The target is a helix-hairpin-helix domain-containing protein from Cystobacterineae.

Target sequence: MRAAWGLLALVLLVGKPGVADAARLRTQYSGVVNLNEATAAELDLLPGVGDSAAQRIIQHRGKRPFQRVEELVRVKGFGRKKFLKLKPHLTLSGPTTLKVEQVPPPPEGKEVVATNN

The starting design, a 74-residue minibinder: SEQEERDDNEILTRFFAIFEKLMARGKPISAELLRGIFEAIAAEMGVPLEGDPDFEGFRDVVVREFLAAYEAKQ

Modelled complex:
Amino acid sequence: MRAAWGLLALVLLVGKPGVADAARLRTQYSGVVNLNEATAAELDLLPGVGDSAAQRIIQHRGKRPFQRVEELVRVKGFGRKKFLKLKPHLTLSGPTTLKVEQVPPPPEGKEVVATNN
Amino acid sequence: SEQEERDDNEILTRFFAIFEKLMARGKPISAELLRGIFEAIAAEMGVPLEGDPDFEGFRDVVVREFLAAYEAKQ
Repeated sequence: MRAAWGLLALVLLVGKPGVADAARLRTQYSGVVNLNEATAAELDLLPGVGDSAAQRIIQHRGKRPFQRVEELVRVKGFGRKKFLKLKPHLTLSGPTTLKVEQVPPPPEGKEVVATNN
Repeated sequence: SEQEERDDNEILTRFFAIFEKLMARGKPISAELLRGIFEAIAAEMGVPLEGDPDFEGFRDVVVREFLAAYEAKQ
């Protein structure tokens, strides 16, 4: 119980279940965002997209709607790496359905090494 | 980086222009042709072509999207 006092300074979070569980939550994304219709708040939910990036998307589509999702690279702050990260969550048709959840991490394992390539 | 963003934007711009010319002239379009065009543009601009999975991923998405657009119009 002595470690609990030192960890209230929040410098090292080790061994305390309640604090460690909250600190270990990861964000999980499912669903899609319509680049032409999503609100700034909905765009801001995308990983790596903050308010200023969301506004730049809105400003861009106001000049000319997106015709292809890869046109996102024409928006300042969006290069090939960020576009590829976002691609699974982008659409030009239908409603925005993006869901953002805080979930505990899966148990640690060697999944990256054992499965493939 | 801002340079990579400018490069990606320019590659896409040149790719669109060539694709539109091919469509207007009724040229047969294949994935291999589109990949070759994408890579030729990048080479002309001095952008690294191999060993960068982000570049290769971007190329593959662009080629797939434009091929699908071509096939939908056949």

The site runs from Gln67 to Lys87 of the target, across helices and adjoining loops. It is rich in positive charge (Arg68, Arg74, Arg80, Lys81, Lys87), with an acidic pair (Glu70, Glu71) and several nonpolar side chains, including Val73, Phe83 and Leu84. The binder meets it with helix 1, helix 3 and the loop leading into helix 3.

All structures and changes in binding here are computed, not measured. Each variant is made from, and compared with, the best design so far, called the reference.

## Variant 1: D54W

D54W is predicted to leave the binder holding the target far less tightly. In the reference, Asp54 on binder helix 3 rests against the target's Arg80 and Lys81. With tryptophan there, the binder has no reliably predicted position on the target. A small acid presumably suits these positive neighbours better than a bulky, neutral ring, and Asp54 stays.

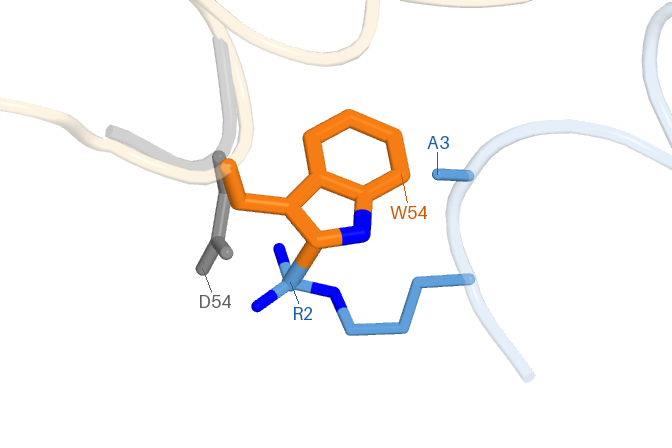
D54W, with the old binder laid onto the new pose, the old side chain in gray, the new one in orange, and target residues Arg2 and Ala3 in blue. Dashes in these pictures mark polar contacts in a single prediction; the text goes by what most predictions agree on, which may be fewer bonds.

## Variant 2: D8Q and T13E

Together, D8Q and T13E seem to diminish predicted affinity sharply. On binder helix 1, Asp8 touches target Val73 and holds target Arg80 through a salt bridge and a hydrogen bond to its backbone, while Thr13 hydrogen-bonds to target Arg74. The variant yields no trustworthy complex, and neither substitution can be blamed alone. Both are dropped.

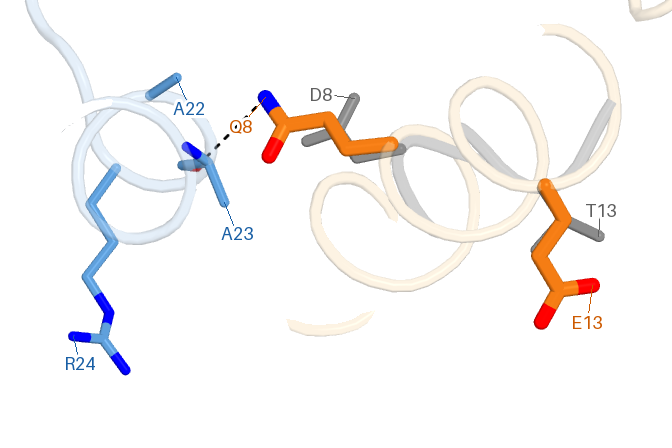
D8Q and T13E, with the old binder overlaid on the new pose, and target Ala22, Ala23 and Arg24.

## Variant 3: E65V

With E65V in place, the binder is expected to bind much worse. Glu65 on binder helix 3 forms a salt bridge with target Lys87, although it also lies against the like-charged target Glu70. With valine, the docking becomes uncertain, suggesting that the salt bridge is worth more than any relief from repulsion. The reference is unchanged.

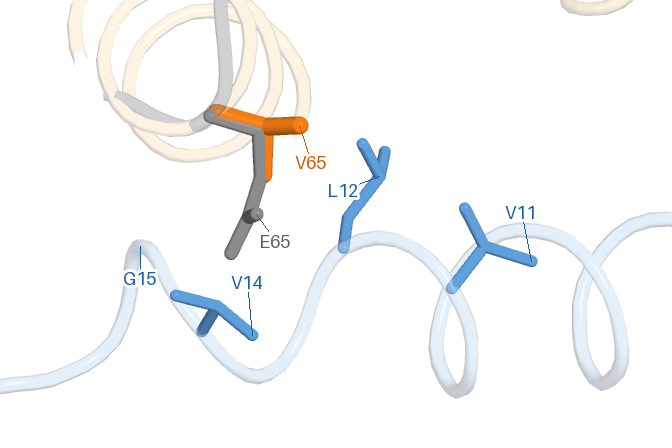
E65V, with the old binder overlaid on the new pose, and target Val11, Leu12, Val14 and Gly15.

## Variant 4: F55D and E65K

The variant with F55D and E65K is predicted to bind far less avidly than the reference. Binder Phe55, on helix 3, normally leans on target Arg80. One substitution removes that ring, while the other reverses the charge facing target Lys87. Either could explain why no convincing complex emerges, and neither is kept.

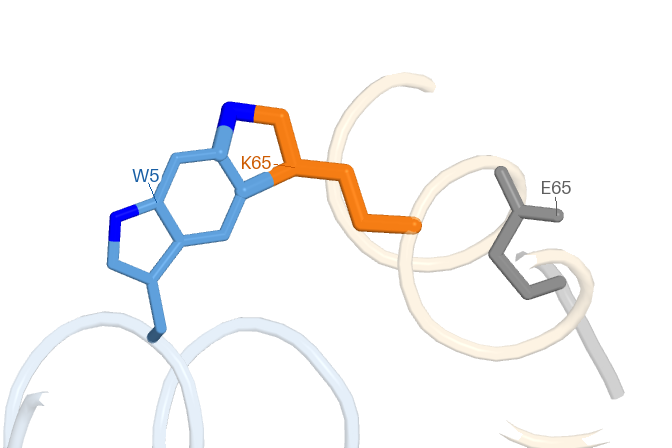
E65K, with the old binder overlaid on the new pose, and target Trp5.

## Variant 5: F55L

With F55L, affinity is expected to increase greatly. The binder's new leucine sits against target Arg80 just as phenylalanine did, and elsewhere binder Phe16 loses touch with target Arg68. These contacts do not explain so large a gain, though a smaller, more flexible nonpolar side chain may fit more easily beside the arginine. This variant becomes the reference.

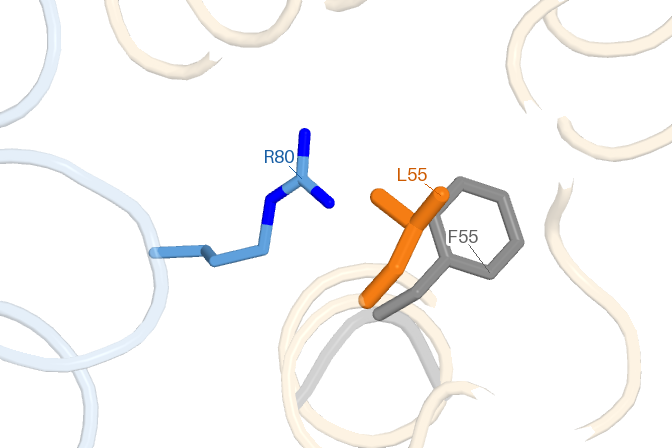
F55L beside target Arg80.

## Variant 6: N9A

The N9A variant's modelled grip on the target is tighter than before. Asn9 on binder helix 1 both touches and hydrogen-bonds to target Arg74. Alanine keeps only the packing, and binder Thr13 also loses its hydrogen bond to that arginine.

Exposed hydrogen bonds compete with water and often contribute little, so alanine's strong preference for helices may outweigh their loss. N9A is carried forward.

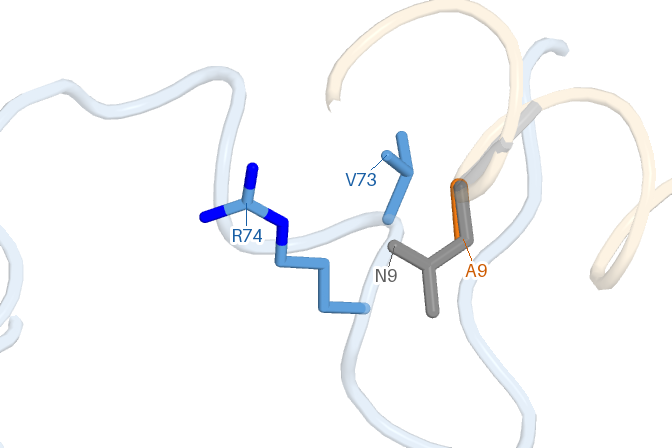
N9A with target Val73 and Arg74.

## Variant 7: A9D and F58D

A9D and F58D are predicted to leave the binder attached far less tightly. Binder Ala9 touches target Arg74, while Phe58 on helix 3 nestles among the target's Val73, Arg80 and Phe83. With both turned to aspartate, the binder cannot be placed with confidence. Burying a charge at 58 is a plausible cause, but the pair does not isolate it. Both are discarded.

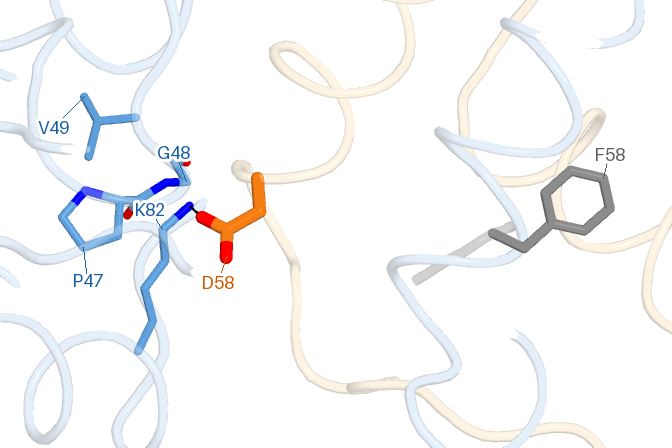
F58D, with the old binder overlaid on the new pose, and target Pro47, Gly48, Val49 and Lys82.

## Variant 8: L55I

L55I seems to diminish computed affinity. Either side chain at binder position 55 contacts target Arg80, so the contacts offer no explanation. Isoleucine branches closer to the backbone, which may suit helix 3 or the available space less well. Leu55 stays.

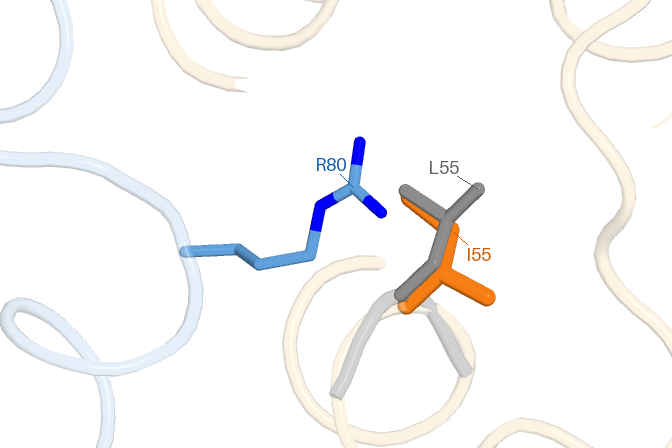
L55I next to target Arg80.

## Variant 9: F58H and F66Q

With F58H and F66Q in place, the binder is expected to bind much worse. Histidine puts a smaller, polar ring where binder Phe58 met target Val73 and Phe83, and glutamine replaces the binder ring resting on target Arg68. No dependable binding arrangement is found. Lost nonpolar packing is a reasonable inference, though each substitution's share is unknown. Neither is retained.

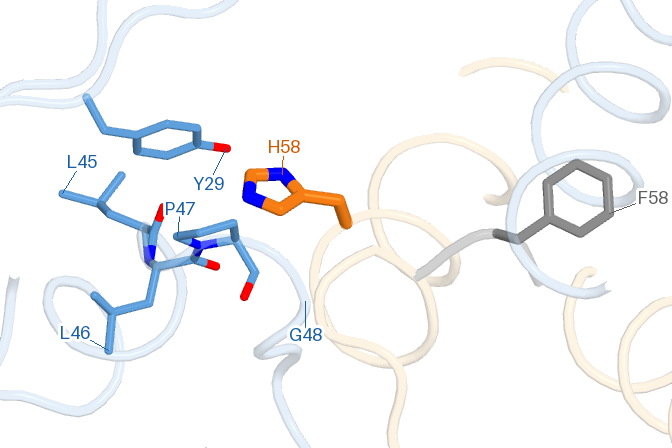
F58H, with the old binder overlaid on the new pose, and target Tyr29, Leu45, Leu46, Pro47 and Gly48.

## Variant 10: T13Y

The T13Y variant is predicted to bind less avidly than the reference. At this stage, Thr13 on binder helix 1 only grazes target Arg74, and tyrosine does no more despite its size. The contacts leave the decline unexplained, and threonine remains.

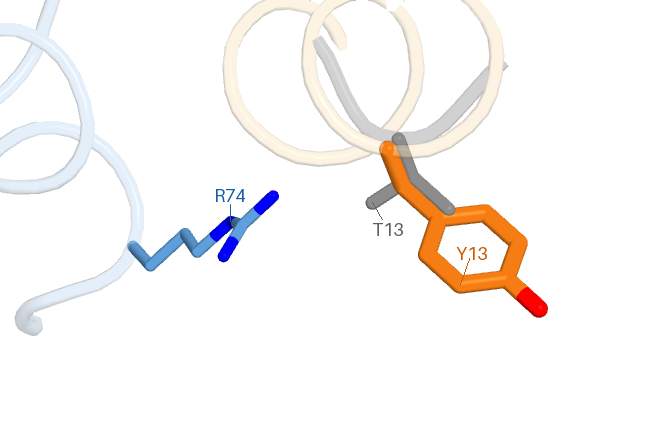
T13Y with target Arg74.

## Variant 11: F58V

With F58V, affinity is expected to fall steeply. This time binder Phe58 is changed alone, and that is enough to leave the docking unresolved. Valine is still nonpolar, but probably too short to span the target's Val73, Arg80 and Phe83. The position appears to need size as well as hydrophobicity, so Phe58 stays.

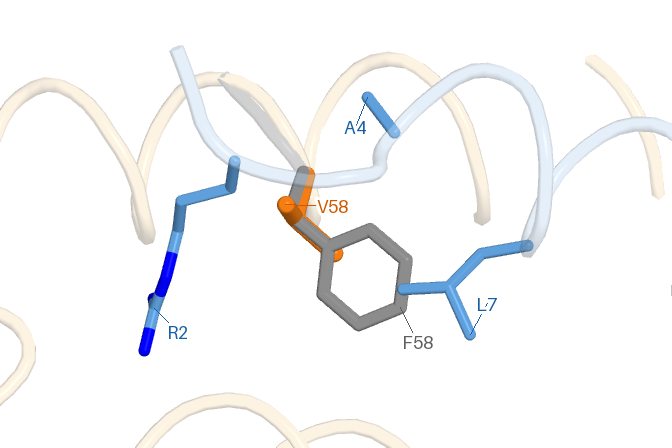
F58V, with the old binder overlaid on the new pose, and target Arg2, Ala4 and Leu7.

## Variant 12: D8T

The D8T variant's predicted grip is tighter than before. Binder position 8 gives up its salt bridge with target Arg80, but threonine still hydrogen-bonds to that residue and touches target Val73. Its methyl group may make it a better neighbour for valine than a charged aspartate is.

Other contacts shift too, and may contribute. Binder Glu4 gains a backbone hydrogen bond with target Arg80, binder Thr13 regains its bond to target Arg74, and binder Glu65 settles against target Lys87. The binder's Leu12 and Val62 lose contact with target Arg74 and Glu70, respectively. D8T joins the reference.

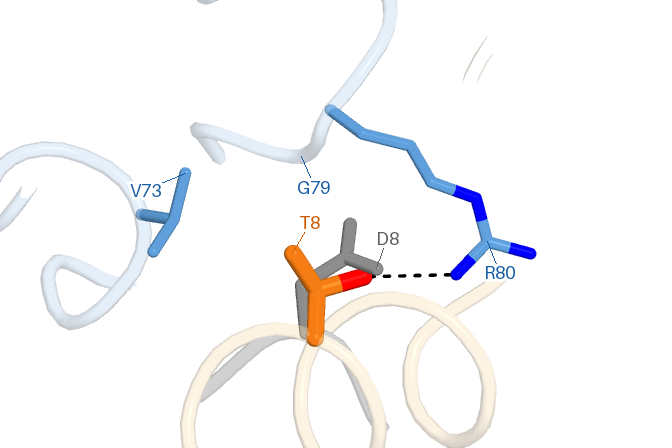
D8T among target Val73, Gly79 and Arg80.

## Variant 13: V61E

V61E is predicted to leave the binder holding on less tightly. Like valine, glutamate at this helix 3 position lies against the target's Phe83 and Lys87, but it also brings negative charge close to target Glu70. The hydrogen bonds from binder Glu4 and Thr13 disappear as well. Repulsion, plus a charge beside a nonpolar ring, may outweigh any attraction to the lysine. Val61 is kept.

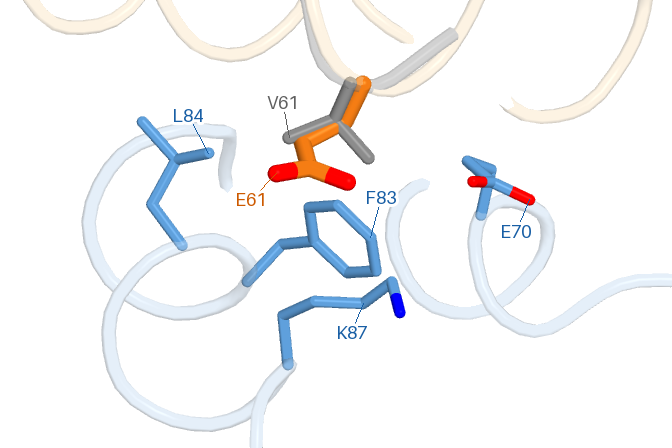
V61E with target Glu70, Phe83, Leu84 and Lys87.

## Variant 14: L12H

L12H seems to lower modelled affinity. Leu12 on binder helix 1 covers the target's Glu70, Glu71 and Val73. Histidine keeps those contacts and adds hydrogen bonds to target Glu70 and Arg74. However, that arginine loses its packing with binder Ala9 and its bond to binder Thr13, and binder Glu65 no longer rests on target Lys87. The new bonds perhaps fail to repay the cost of taking a polar ring out of water. Leucine stays.

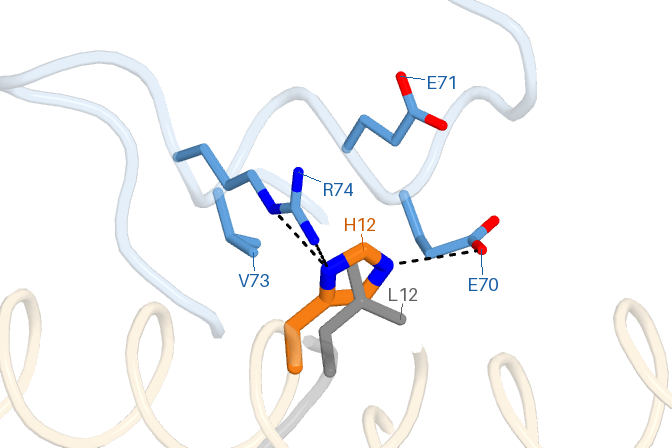
L12H with target Glu70, Glu71, Val73 and Arg74.

## Variant 15: D52Y

With D52Y in place, the binder is expected to bind far worse. Asp52, in the binder loop before helix 3, forms a salt bridge with target Arg80. Tyrosine cannot supply that charge, and the predicted complex becomes unreliable. The lost pairing is a likely cause, though extra bulk could also disturb the loop. Asp52 remains.

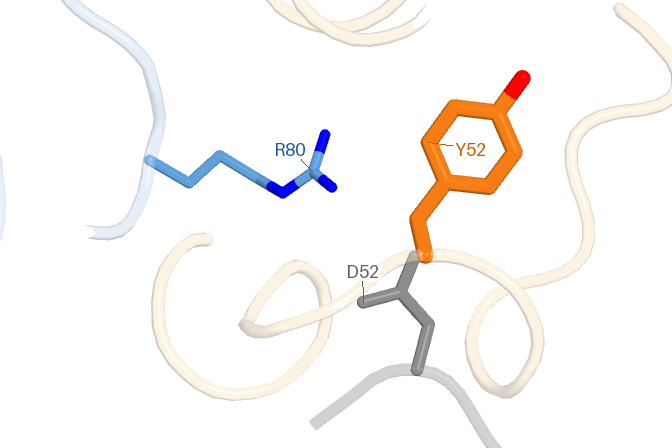
D52Y, with the old binder overlaid on the new pose, and target Arg80.

## Variant 16: E5D and F58P

The variant with E5D and F58P is predicted to bind much less avidly than the reference. Glu5 on binder helix 1 hydrogen-bonds to the backbone of target Gly77, which the shorter aspartate may struggle to reach. Proline removes the binder's Phe58 ring and tends to break helices. No credible docking results. Given F58V, proline could be enough to explain this, but the effect of E5D is unknown. Both are set aside.

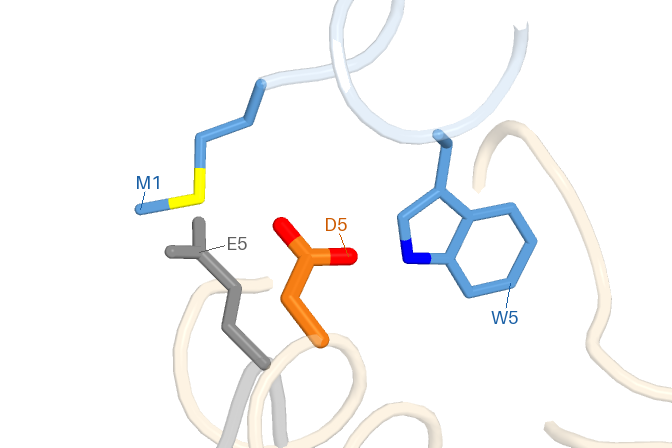
E5D, with the old binder overlaid on the new pose, and target Met1 and Trp5.

## Variant 17: F66I

With F66I, affinity is expected to stay about where it is. Isoleucine on binder helix 3 takes over the ring's contact with target Arg68. The binder's Phe58 and Val62 pick up contact with target Glu70, while its Leu12 loses target Glu71. An aromatic ring seems unnecessary at 66, but with no clear gain the reference keeps phenylalanine.

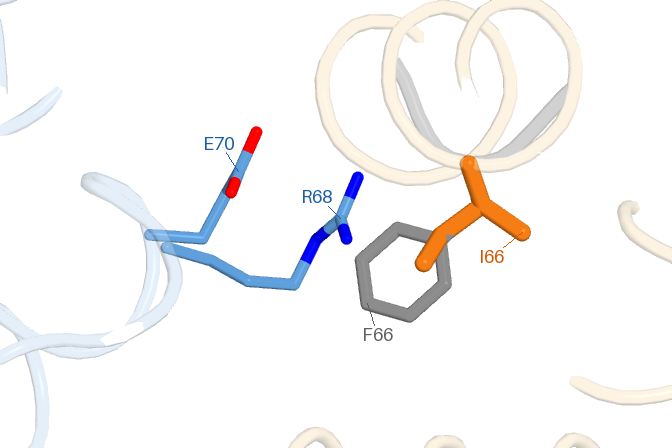
F66I with target Arg68 and Glu70.

## Variant 18: G57A and E65D

With G57A and E65D, the computed grip on the target is tighter than before. Gly57 on binder helix 3 scarcely reaches target Leu84, whereas alanine's methyl group rests against it. Binder Asp65 preserves the salt bridge to target Lys87 and remains near target Glu70. The binder's Phe58 and Val62 also come into contact with that glutamate, while its Thr13 loses the bond to target Arg74.

Alanine may add packing and steady the helix while aspartate maintains the charge pairing, but the credit cannot be divided. Both are carried forward.

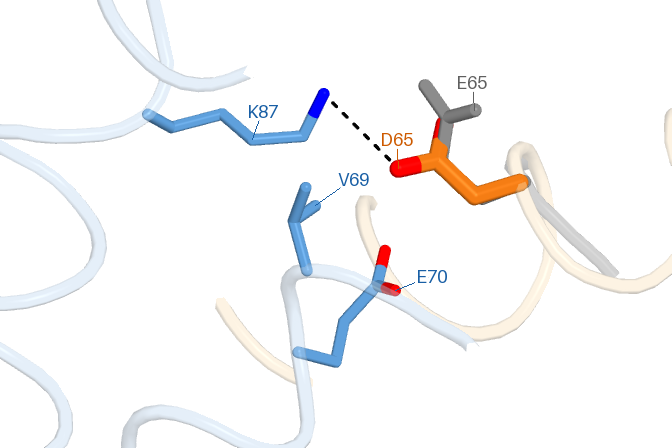
E65D with target Val69, Glu70 and Lys87.

## Variant 19: V61L and V62R

V61L and V62R are predicted to leave the binder much less tightly bound. On binder helix 3, Val61 meets target Phe83 and Lys87, and Val62 meets target Glu70. Arginine could in principle pair with that glutamate, yet the variant has no well-defined placement. Two larger side chains may crowd the interface, though either could be responsible alone. Neither is adopted.

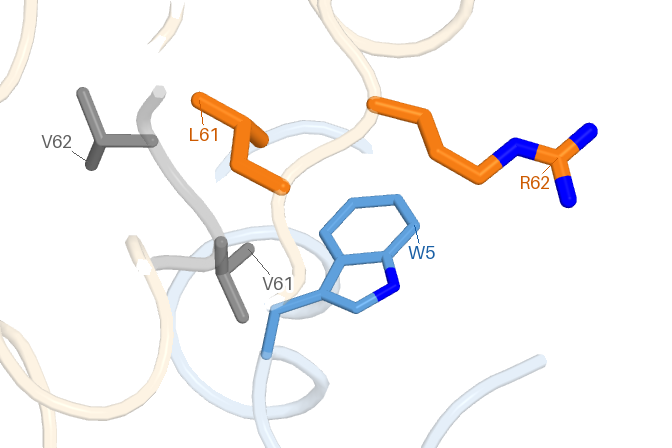
V61L and V62R, with the old binder overlaid on the new pose, and target Trp5.

## The best design

Variant 18 is the best overall. It carries D8T, N9A, F55L, G57A and E65D, has a confidently modelled interface, and is predicted to bind far better than the start.

Final sequence: SEQEERDTAEILTRFFAIFEKLMARGKPISAELLRGIFEAIAAEMGVPLEGDPDLEAFRDVVVRDFLAAYEAKQ

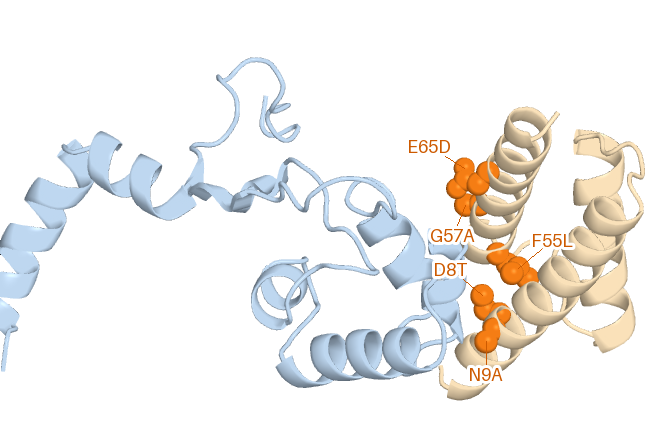
The whole final complex, with the target in pale blue, the binder in pale orange, and side chains that differ from the start as orange spheres.

## What this target wants

The predictions favor a nonpolar centre built on a large ring at binder position 58, where phenylalanine reaches the target's Glu70, Val73, Arg80 and Phe83. Around it they favor leucine at binder positions 12 and 55, valine at 61, and small side chains on helix 1, with threonine at 8 and alanine at 9. Alanine at 57 is favored in combination with aspartate at 65, while position 66 accepts phenylalanine or isoleucine.

They also favor acids in particular places: binder Asp52 paired with target Arg80, binder Asp54 beside target Arg80 and Lys81, and an acid at binder position 65 for target Lys87.

The predictions argue against trading those acids for nonpolar or aromatic residues, shrinking the binder's Phe58, or enlarging its positions 61 and 62 together. They also disfavor isoleucine at 55 and tyrosine at 13. Although the site is positive and offers many hydrogen-bond partners, glutamate at binder position 61 and histidine at 12 both lower predicted affinity, so those positions are better left nonpolar.